# An antibody Fv against a PucR helix-turn-helix domain

Our target was a PucR C-terminal helix-turn-helix domain-containing protein from Mycobacteriaceae, possibly just one domain of it. The site comprised several helical segments and a short loop linking two of them.

Target sequence: MALEAPEQRDSNVRVFDDSMLGIAAVSAPEVTRKLSEITLGPFNALPSDERLILSETFAVWLDHNGSISEAAAALFCHPNTVRNRLRRIEEHTGRSLTAPRELAELCLAFEIAKRTAS

Starting antibody Fv: VH: EVQLVESGAEVKKPGSSVKVSCKASGGTFSKYIITWVRQAPGQGLEWVGGFSLVYRTANYAQKFQGRVTITADESTSTAYMELTSLTSEDTAVYYCARMEWTEDIYYAPWGQGTLVTVSS VL: DIQLTQSPSSLSASVGDRVTITCQASQDIESAINWYQQKPGKAPNLLIYDASSLQTGVPSRFRGSGSGTDFTFTISSLQPEDIATYYCQQDYRRKWTFGQGTRLEIK

Computed backbone of the complex, before any changes:
Amino acid sequence: MALEAPEQRDSNVRVFDDSMLGIAAVSAPEVTRKLSEITLGPFNALPSDERLILSETFAVWLDHNGSISEAAAALFCHPNTVRNRLRRIEEHTGRSLTAPRELAELCLAFEIAKRTAS
Amino acid sequence: EVQLVESGAEVKKPGSSVKVSCKASGGTFSKYIITWVRQAPGQGLEWVGGFSLVYRTANYAQKFQGRVTITADESTSTAYMELTSLTSEDTAVYYCARMEWTEDIYYAPWGQGTLVTVSS
Amino acid sequence: DIQLTQSPSSLSASVGDRVTITCQASQDIESAINWYQQKPGKAPNLLIYDASSLQTGVPSRFRGSGSGTDFTFTISSLQPEDIATYYCQQDYRRKWTFGQGTRLEIK
């Protein structure tokens, strides 16, 4: 599943993730952690099981270029479930998935959060 | 309009394997979930597992993990479920179903079921 | 795994009666509940998806409601052809489960 984890890092070569978001996330940990906290503040106050399912849904939706129906198939759920979860992300972050700059902030924030979680 | 036709009934010995097929006609096979549900005589429905054609990956119920493999062949519009190490508790009708949706419509055609009997 | 508990396990009712079946999930599953009808000797047939959405071609006497952990399926006026076993099923996440089923008979 595309959401489970980034590619495993077995060596120093793998520390340099091909994704630009991944590179940014590991380049300045103190700054990037603060940026993620600012963006995801209210979201981070949610119960852990809720945060997990929303984060997973967002990542899968991104992996499928914003396709609700493809994300639903990948998550084994109905498209309306994906829609509802994405709307809840917008509600808890105050950012719109249809506003390109706000989406970019969310993408970076979630990538930082993923890489700083133990 | 989409029709799912499953393979015929099978009688198997304990310890063997069975491979049930599910052929779709009247639609595309990619972009959907193919799932398998079984029903032992006089019992309820039990989800076995499913295959996401989008991700080309499978999810299985924990009870069947390690014994079941679900695959699909898009060129023939056919999905397969193989169950290994059979016991008499695996005697059931095995249904395939396709979960297909657009934003406004949810299609859930089911196959006619395949009876698998495991007896010594 | 998410457990689904249906109540009752069986019931008898008269034509014209309102029938109610409940389904309780072991955790919050939002609206990710589907309801199936299975007549003897036949494959299951989807009636309701996403807790309350009526499948195309399904008579309007069938309704679903609920969210979170508690879900309800209702037949507003029971008809003779509604003799069947009814199942709830969750599709909240990667692994699906069914309720035990509710066998409905008509007096």

Residues are numbered sequentially along each chain, not by an antibody convention. All structures and binding effects here came from computation, not measurement. Each variant was built on and compared with the template, the best design so far, and its mutations were kept only if it became the new template.

## The light-chain loops and heavy-chain CDR-H2

The first variant, light-chain Tyr92Pro, was predicted to destabilize the complex greatly. In CDR-L3, the tyrosine had rested against target Ile53 and hydrogen-bonded through its backbone to Arg85. Proline restricts the backbone and may have distorted this loop; the antibody could no longer be placed reliably.

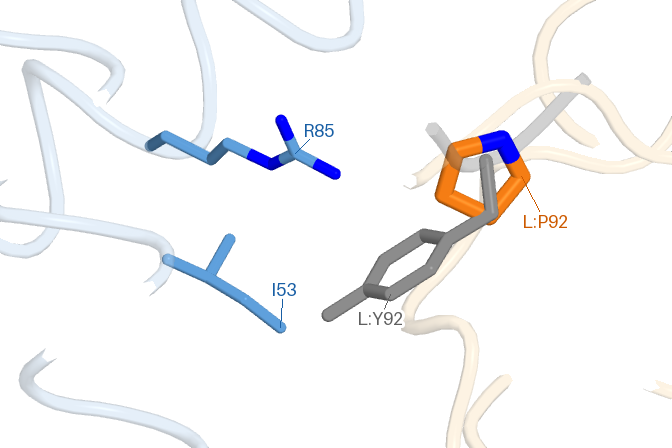
Light-chain Tyr92Pro near target Ile53 and Arg85, with the old side chain gray, the new one orange and target residues blue. Each close-up shows one of several predicted models, with close polar atoms joined by dashes; some don't hold up in repeat predictions, and the text doesn't count them.

Heavy-chain Ser52Phe with light-chain Asp50Lys also had a strongly negative predicted effect. The serine had hydrogen-bonded to the backbone of target Ala73 and touched Phe76, while the aspartate, in CDR-L2, had bonded to Asn80. Crowding or charge reversal could explain why no dependable binding mode emerged.

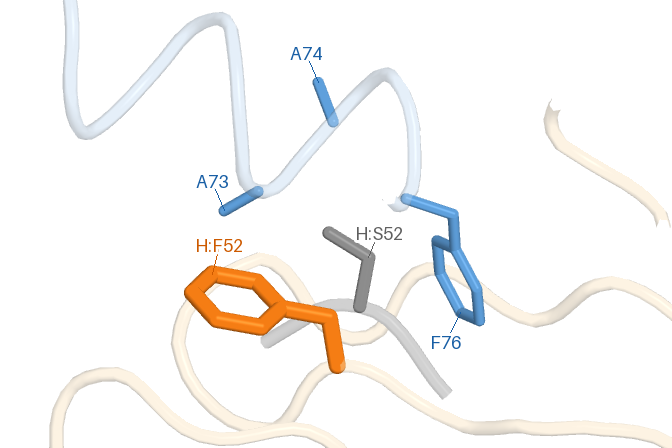
Heavy-chain Ser52Phe beside target Ala73, Ala74 and Phe76.

Pairing heavy-chain Ser52Asp with heavy-chain Asn59Gly was predicted to destabilize the complex. Both original residues had bordered target Phe76. The docking became uncertain, but a charge beside that nonpolar ring and a missing side chain were both plausible liabilities.

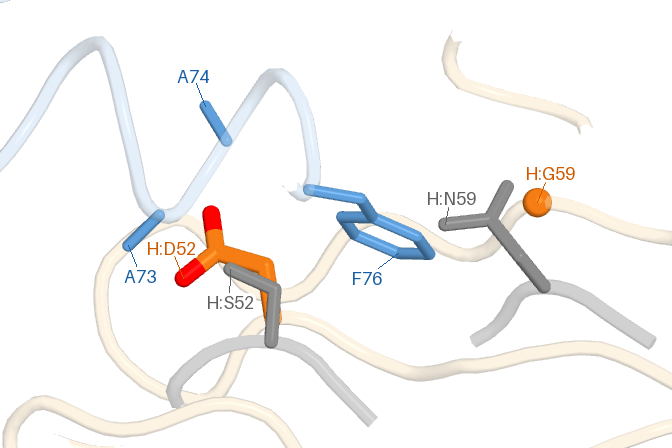
Heavy-chain Ser52Asp and Asn59Gly around target Ala73, Ala74 and Phe76.

For heavy-chain Asn59Lys alone, the predicted effect was negative. Lysine still met target Phe76, but light-chain Trp96 stopped packing against the ring, despite new contacts nearby. The longer, charged side chain perhaps disturbed how Phe76 was seated.

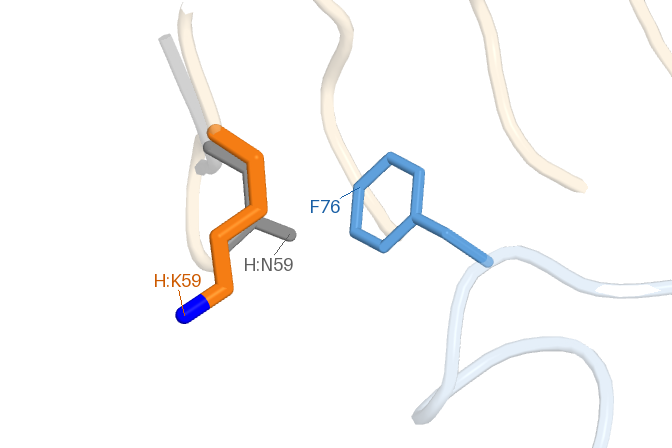
Heavy-chain Asn59Lys next to target Phe76.

## The edges of the site

Light-chain Tyr49Ile left predicted stability essentially unchanged. This framework tyrosine had lain against target His78, which isoleucine only grazed, so the aromatic contact seemed dispensable. A backbone hydrogen bond also appeared between light-chain Arg94 and target Leu75.

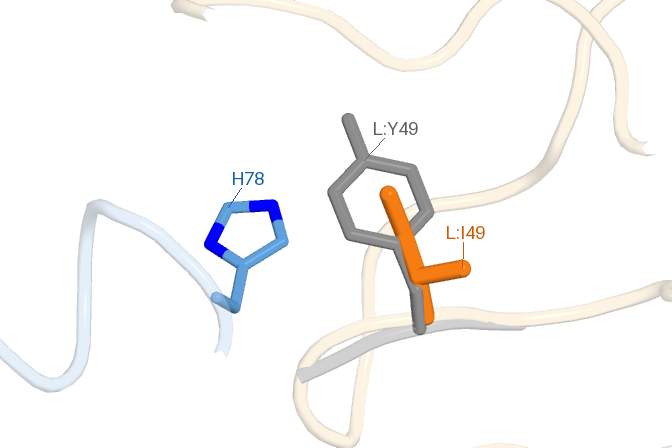
Light-chain Tyr49Ile beside target His78.

The predicted effect of heavy-chain Tyr55Trp was likewise neutral. Tryptophan kept this CDR-H2 position's contacts with target His64 and Ala74, reached Val60 and added a hydrogen bond to His64. Notice that more contact brought no evident benefit.

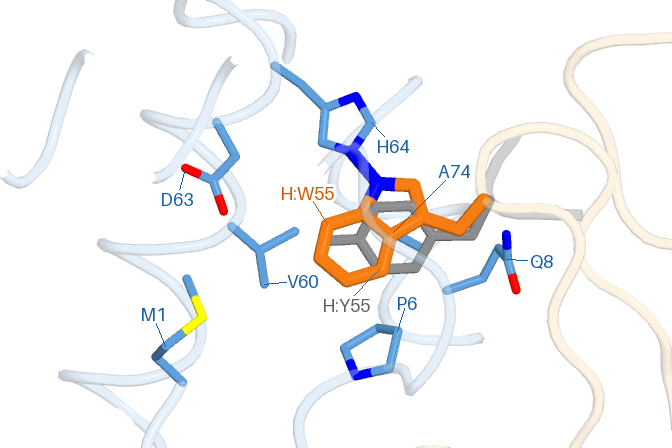
Heavy-chain Tyr55Trp near target Val60, His64 and Ala74.

## The CDR3 loops and their neighbors

Together, light-chain Arg94Met and Trp96Phe were predicted to destabilize the complex. The arginine had formed a salt bridge with target Glu56, and the tryptophan had both leaned on Phe76 and hydrogen-bonded to its backbone. Neither new side chain could supply those polar interactions, a possible reason the modelled arrangement became unreliable.

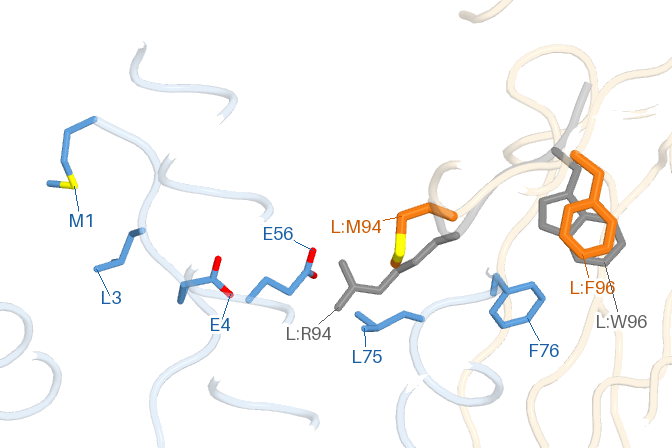
Light-chain Arg94Met and Trp96Phe near target Glu56, Leu75 and Phe76.

Heavy-chain Glu103Thr with light-chain Tyr49Thr was predicted to stabilize the complex, and this variant became the template. The CDR-H3 mutation gave up a salt bridge to target Arg83, while light-chain Thr49 both touched and hydrogen-bonded to His78. Light-chain Asp50, Asp91 and Arg94 gained contacts with target His78, Cys77 and Leu75, respectively. A closer fit along this loop may have helped, though neither mutation could be credited separately.

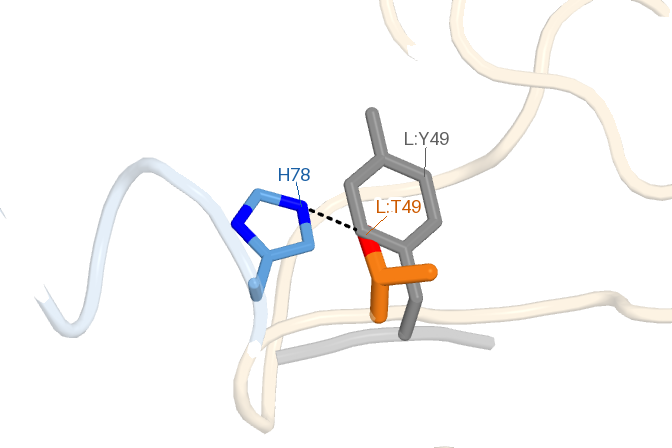
Light-chain Tyr49Thr beside target His78.

On the new template, light-chain Asp91Leu had a negative predicted effect. This CDR-L3 position traded contact with target Cys77 for a backbone hydrogen bond to His78. Neighboring contacts shifted and light-chain Glu30 lost its salt bridge to target Arg85, suggesting that leucine nudged the light chain into a poorer position.

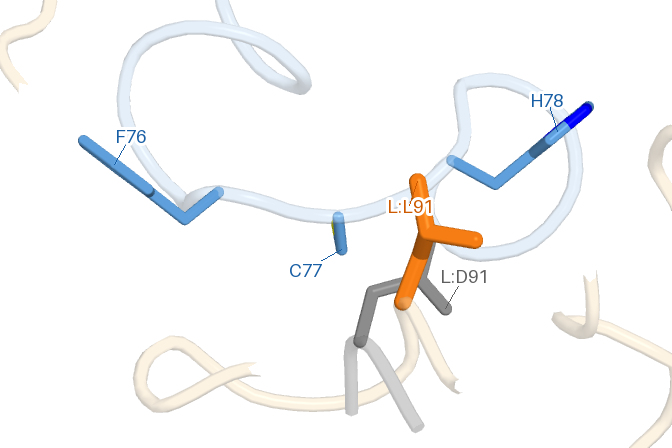
Light-chain Asp91Leu along target Phe76, Cys77 and His78.

Light-chain Glu30Asp made little predicted difference. In CDR-L1, glutamate had paired with target Arg85 and Arg88, whereas the shorter aspartate merely brushed Asn84. Those salt bridges apparently contributed little on their own.

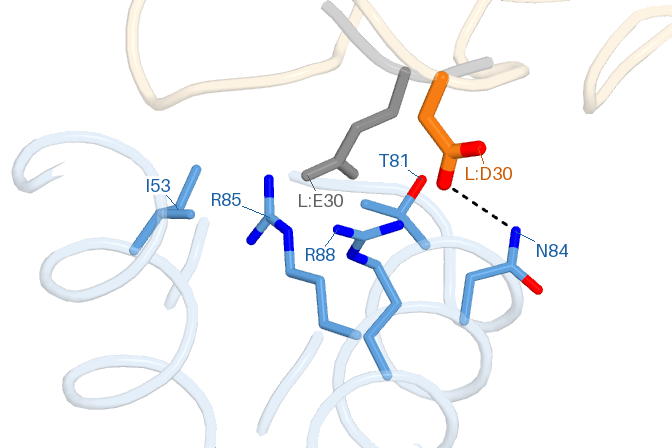
Light-chain Glu30Asp facing target Asn84, Arg85 and Arg88.

## Around target Phe76 and His78

The combination of heavy-chain Asn59Thr and light-chain Ser53Phe was predicted to destabilize the complex. Threonine maintained contact with target Phe76, and phenylalanine, like serine before it, only skimmed Asn80. Light-chain Asp91 gained a hydrogen bond and Glu30 lost a salt bridge, but the contacts offered no clear explanation.

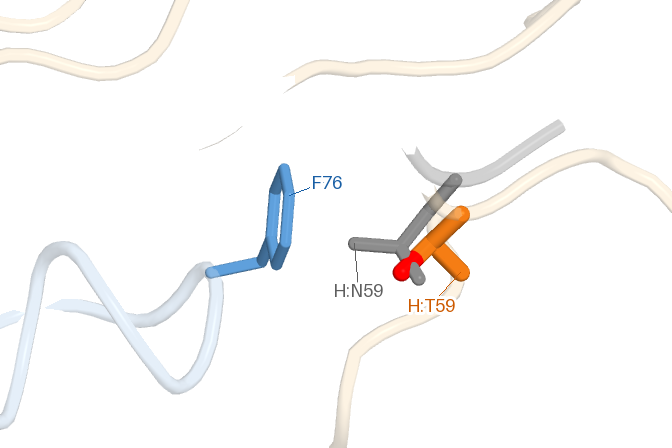
Heavy-chain Asn59Thr next to target Phe76.

With heavy-chain Gly50Leu and light-chain Thr49Ser, the predicted effect was strongly negative. Leucine pressed against target Phe76, where glycine had left room, and serine kept only the hydrogen bond to His78. Light-chain Arg93 lost target Glu56 and Leu52, and light-chain Glu30 lost Arg85. The added bulk may have displaced the target, although its effect was not isolated.

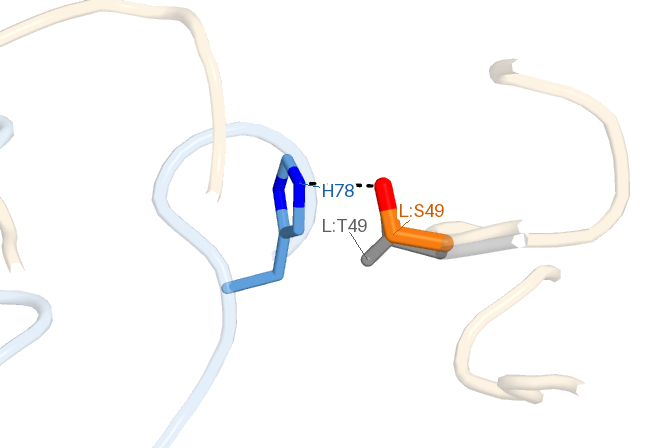
Light-chain Thr49Ser beside target His78.

## The CDR1 loops and nearby positions

Heavy-chain Met99Phe with light-chain Ser31Asn had a positive predicted effect, and both mutations entered the template. Position 99, in CDR-H3, made no lasting target contact before or after, and position 31, in CDR-L1, lost its faint contact with target Asn84. Light-chain Thr49 even let go of His78. The contacts did not explain the gain; better internal support of the loops was one possibility.

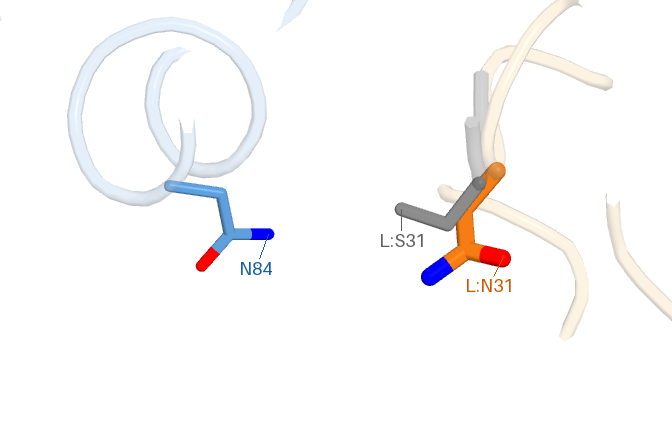
Light-chain Ser31Asn near target Asn84.

Light-chain Trp96Val was predicted to destabilize the complex severely. Valine had neither the broad ring that had met target Phe76 nor the NH to bond with its backbone. No trustworthy docking remained, and this single mutation pointed to the tryptophan as an anchor.

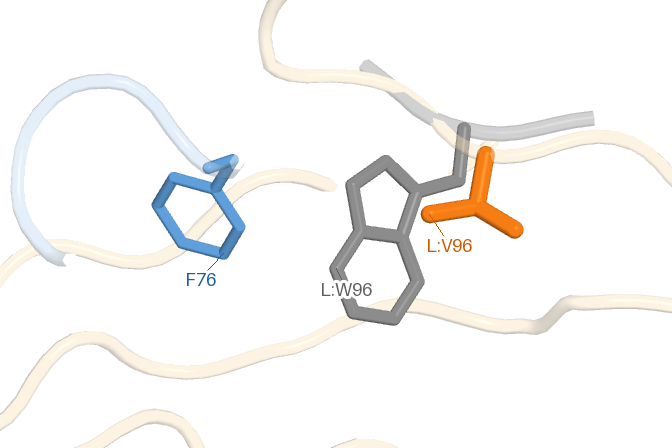
Light-chain Trp96Val beside target Phe76.

A large predicted destabilization followed heavy-chain Gly50Tyr with heavy-chain Thr57Val. Both original CDR-H2 residues had been only marginally in contact with target Phe76, and the variant had no well-defined placement. As with leucine, bulk at position 50 may have taken space the ring needed, but again a second mutation was present.

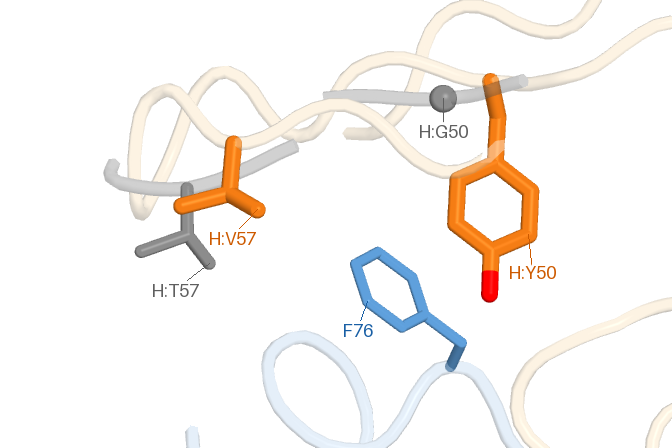
Heavy-chain Gly50Tyr and Thr57Val around target Phe76.

For heavy-chain Ile33Glu, the predicted effect was sharply negative. This CDR-H1 isoleucine had nestled against target Ala73 and Phe76. With glutamate the complex could not be modelled convincingly, probably because that nonpolar patch could not compensate a buried charge.

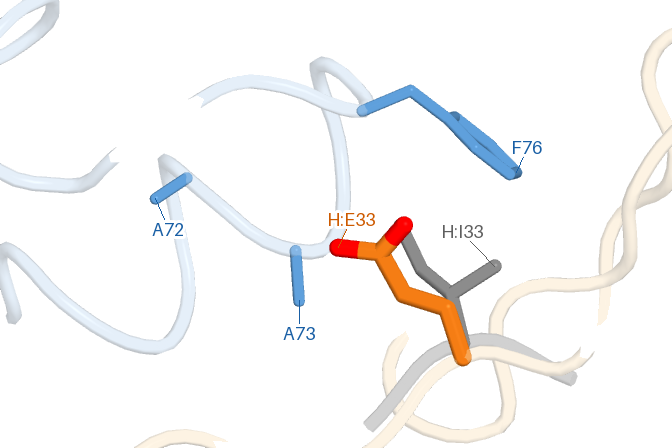
Heavy-chain Ile33Glu near target Ala72, Ala73 and Phe76.

Heavy-chain Tyr55Ser was predicted to stabilize the complex and was carried forward. Serine kept the contact with target Ala74 but dropped His64, while heavy-chain Trp101 lost contact with target Cys77. Since tryptophan had also brought no gain, reaching His64 seemed unnecessary; a small side chain may simply have let CDR-H2 settle more easily.

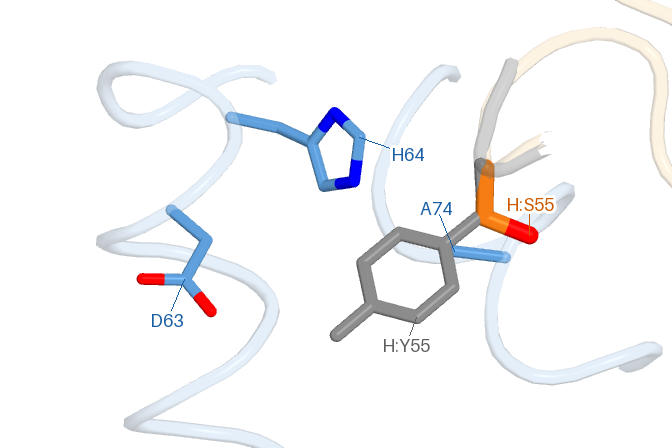
Heavy-chain Tyr55Ser near target Asp63, His64 and Ala74.

## The whole interface

That variant was the best overall, with a confidently modelled interface and a large predicted improvement over the start. It carried heavy-chain Tyr55Ser, Met99Phe and Glu103Thr, and light-chain Ser31Asn and Tyr49Thr.

Final sequence: VH: EVQLVESGAEVKKPGSSVKVSCKASGGTFSKYIITWVRQAPGQGLEWVGGFSLVSRTANYAQKFQGRVTITADESTSTAYMELTSLTSEDTAVYYCARFEWTTDIYYAPWGQGTLVTVSS VL: DIQLTQSPSSLSASVGDRVTITCQASQDIENAINWYQQKPGKAPNLLITDASSLQTGVPSRFRGSGSGTDFTFTISSLQPEDIATYYCQQDYRRKWTFGQGTRLEIK

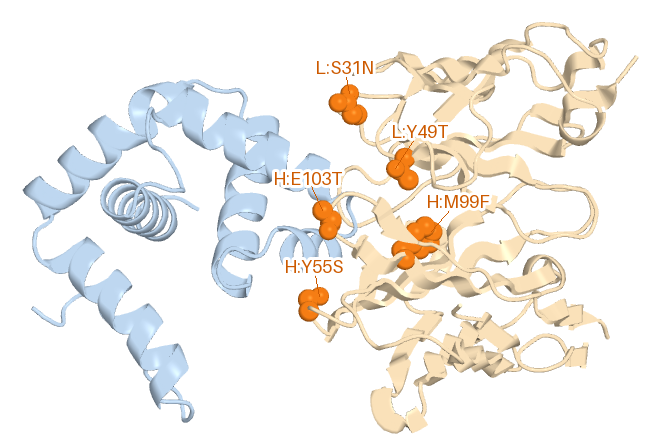
The final complex, with the target pale blue, the antibody pale orange and side chains differing from the start as orange spheres.

So what did this target want? The predictions favored a snug pocket around target Phe76 and Ala73, with nonpolar Ile33 on the heavy chain and the large, hydrogen-bonding Trp96 on the light chain. Heavy-chain Asn59 was best left in place, as were the small Gly50 and Ser52, though those two were changed only in paired mutations.

In CDR-L3, the predictions favored keeping Tyr92 against target Ile53, Asp91 beside Cys77, and the arginines at 93 and 94 opposite Glu56. Around the rim, heavy-chain Lys31 paired with target Glu70, heavy-chain Asp104 with Arg83, and light-chain Glu30 with Arg85 and Arg88; the first two were untested and the last appeared expendable. Small, polar serine suited heavy-chain position 55, and light-chain position 49 needed no aromatic ring.

The predictions argued against new charge or crowding beside target Phe76, proline at light-chain position 92, and assuming that extra contacts make a more stable complex.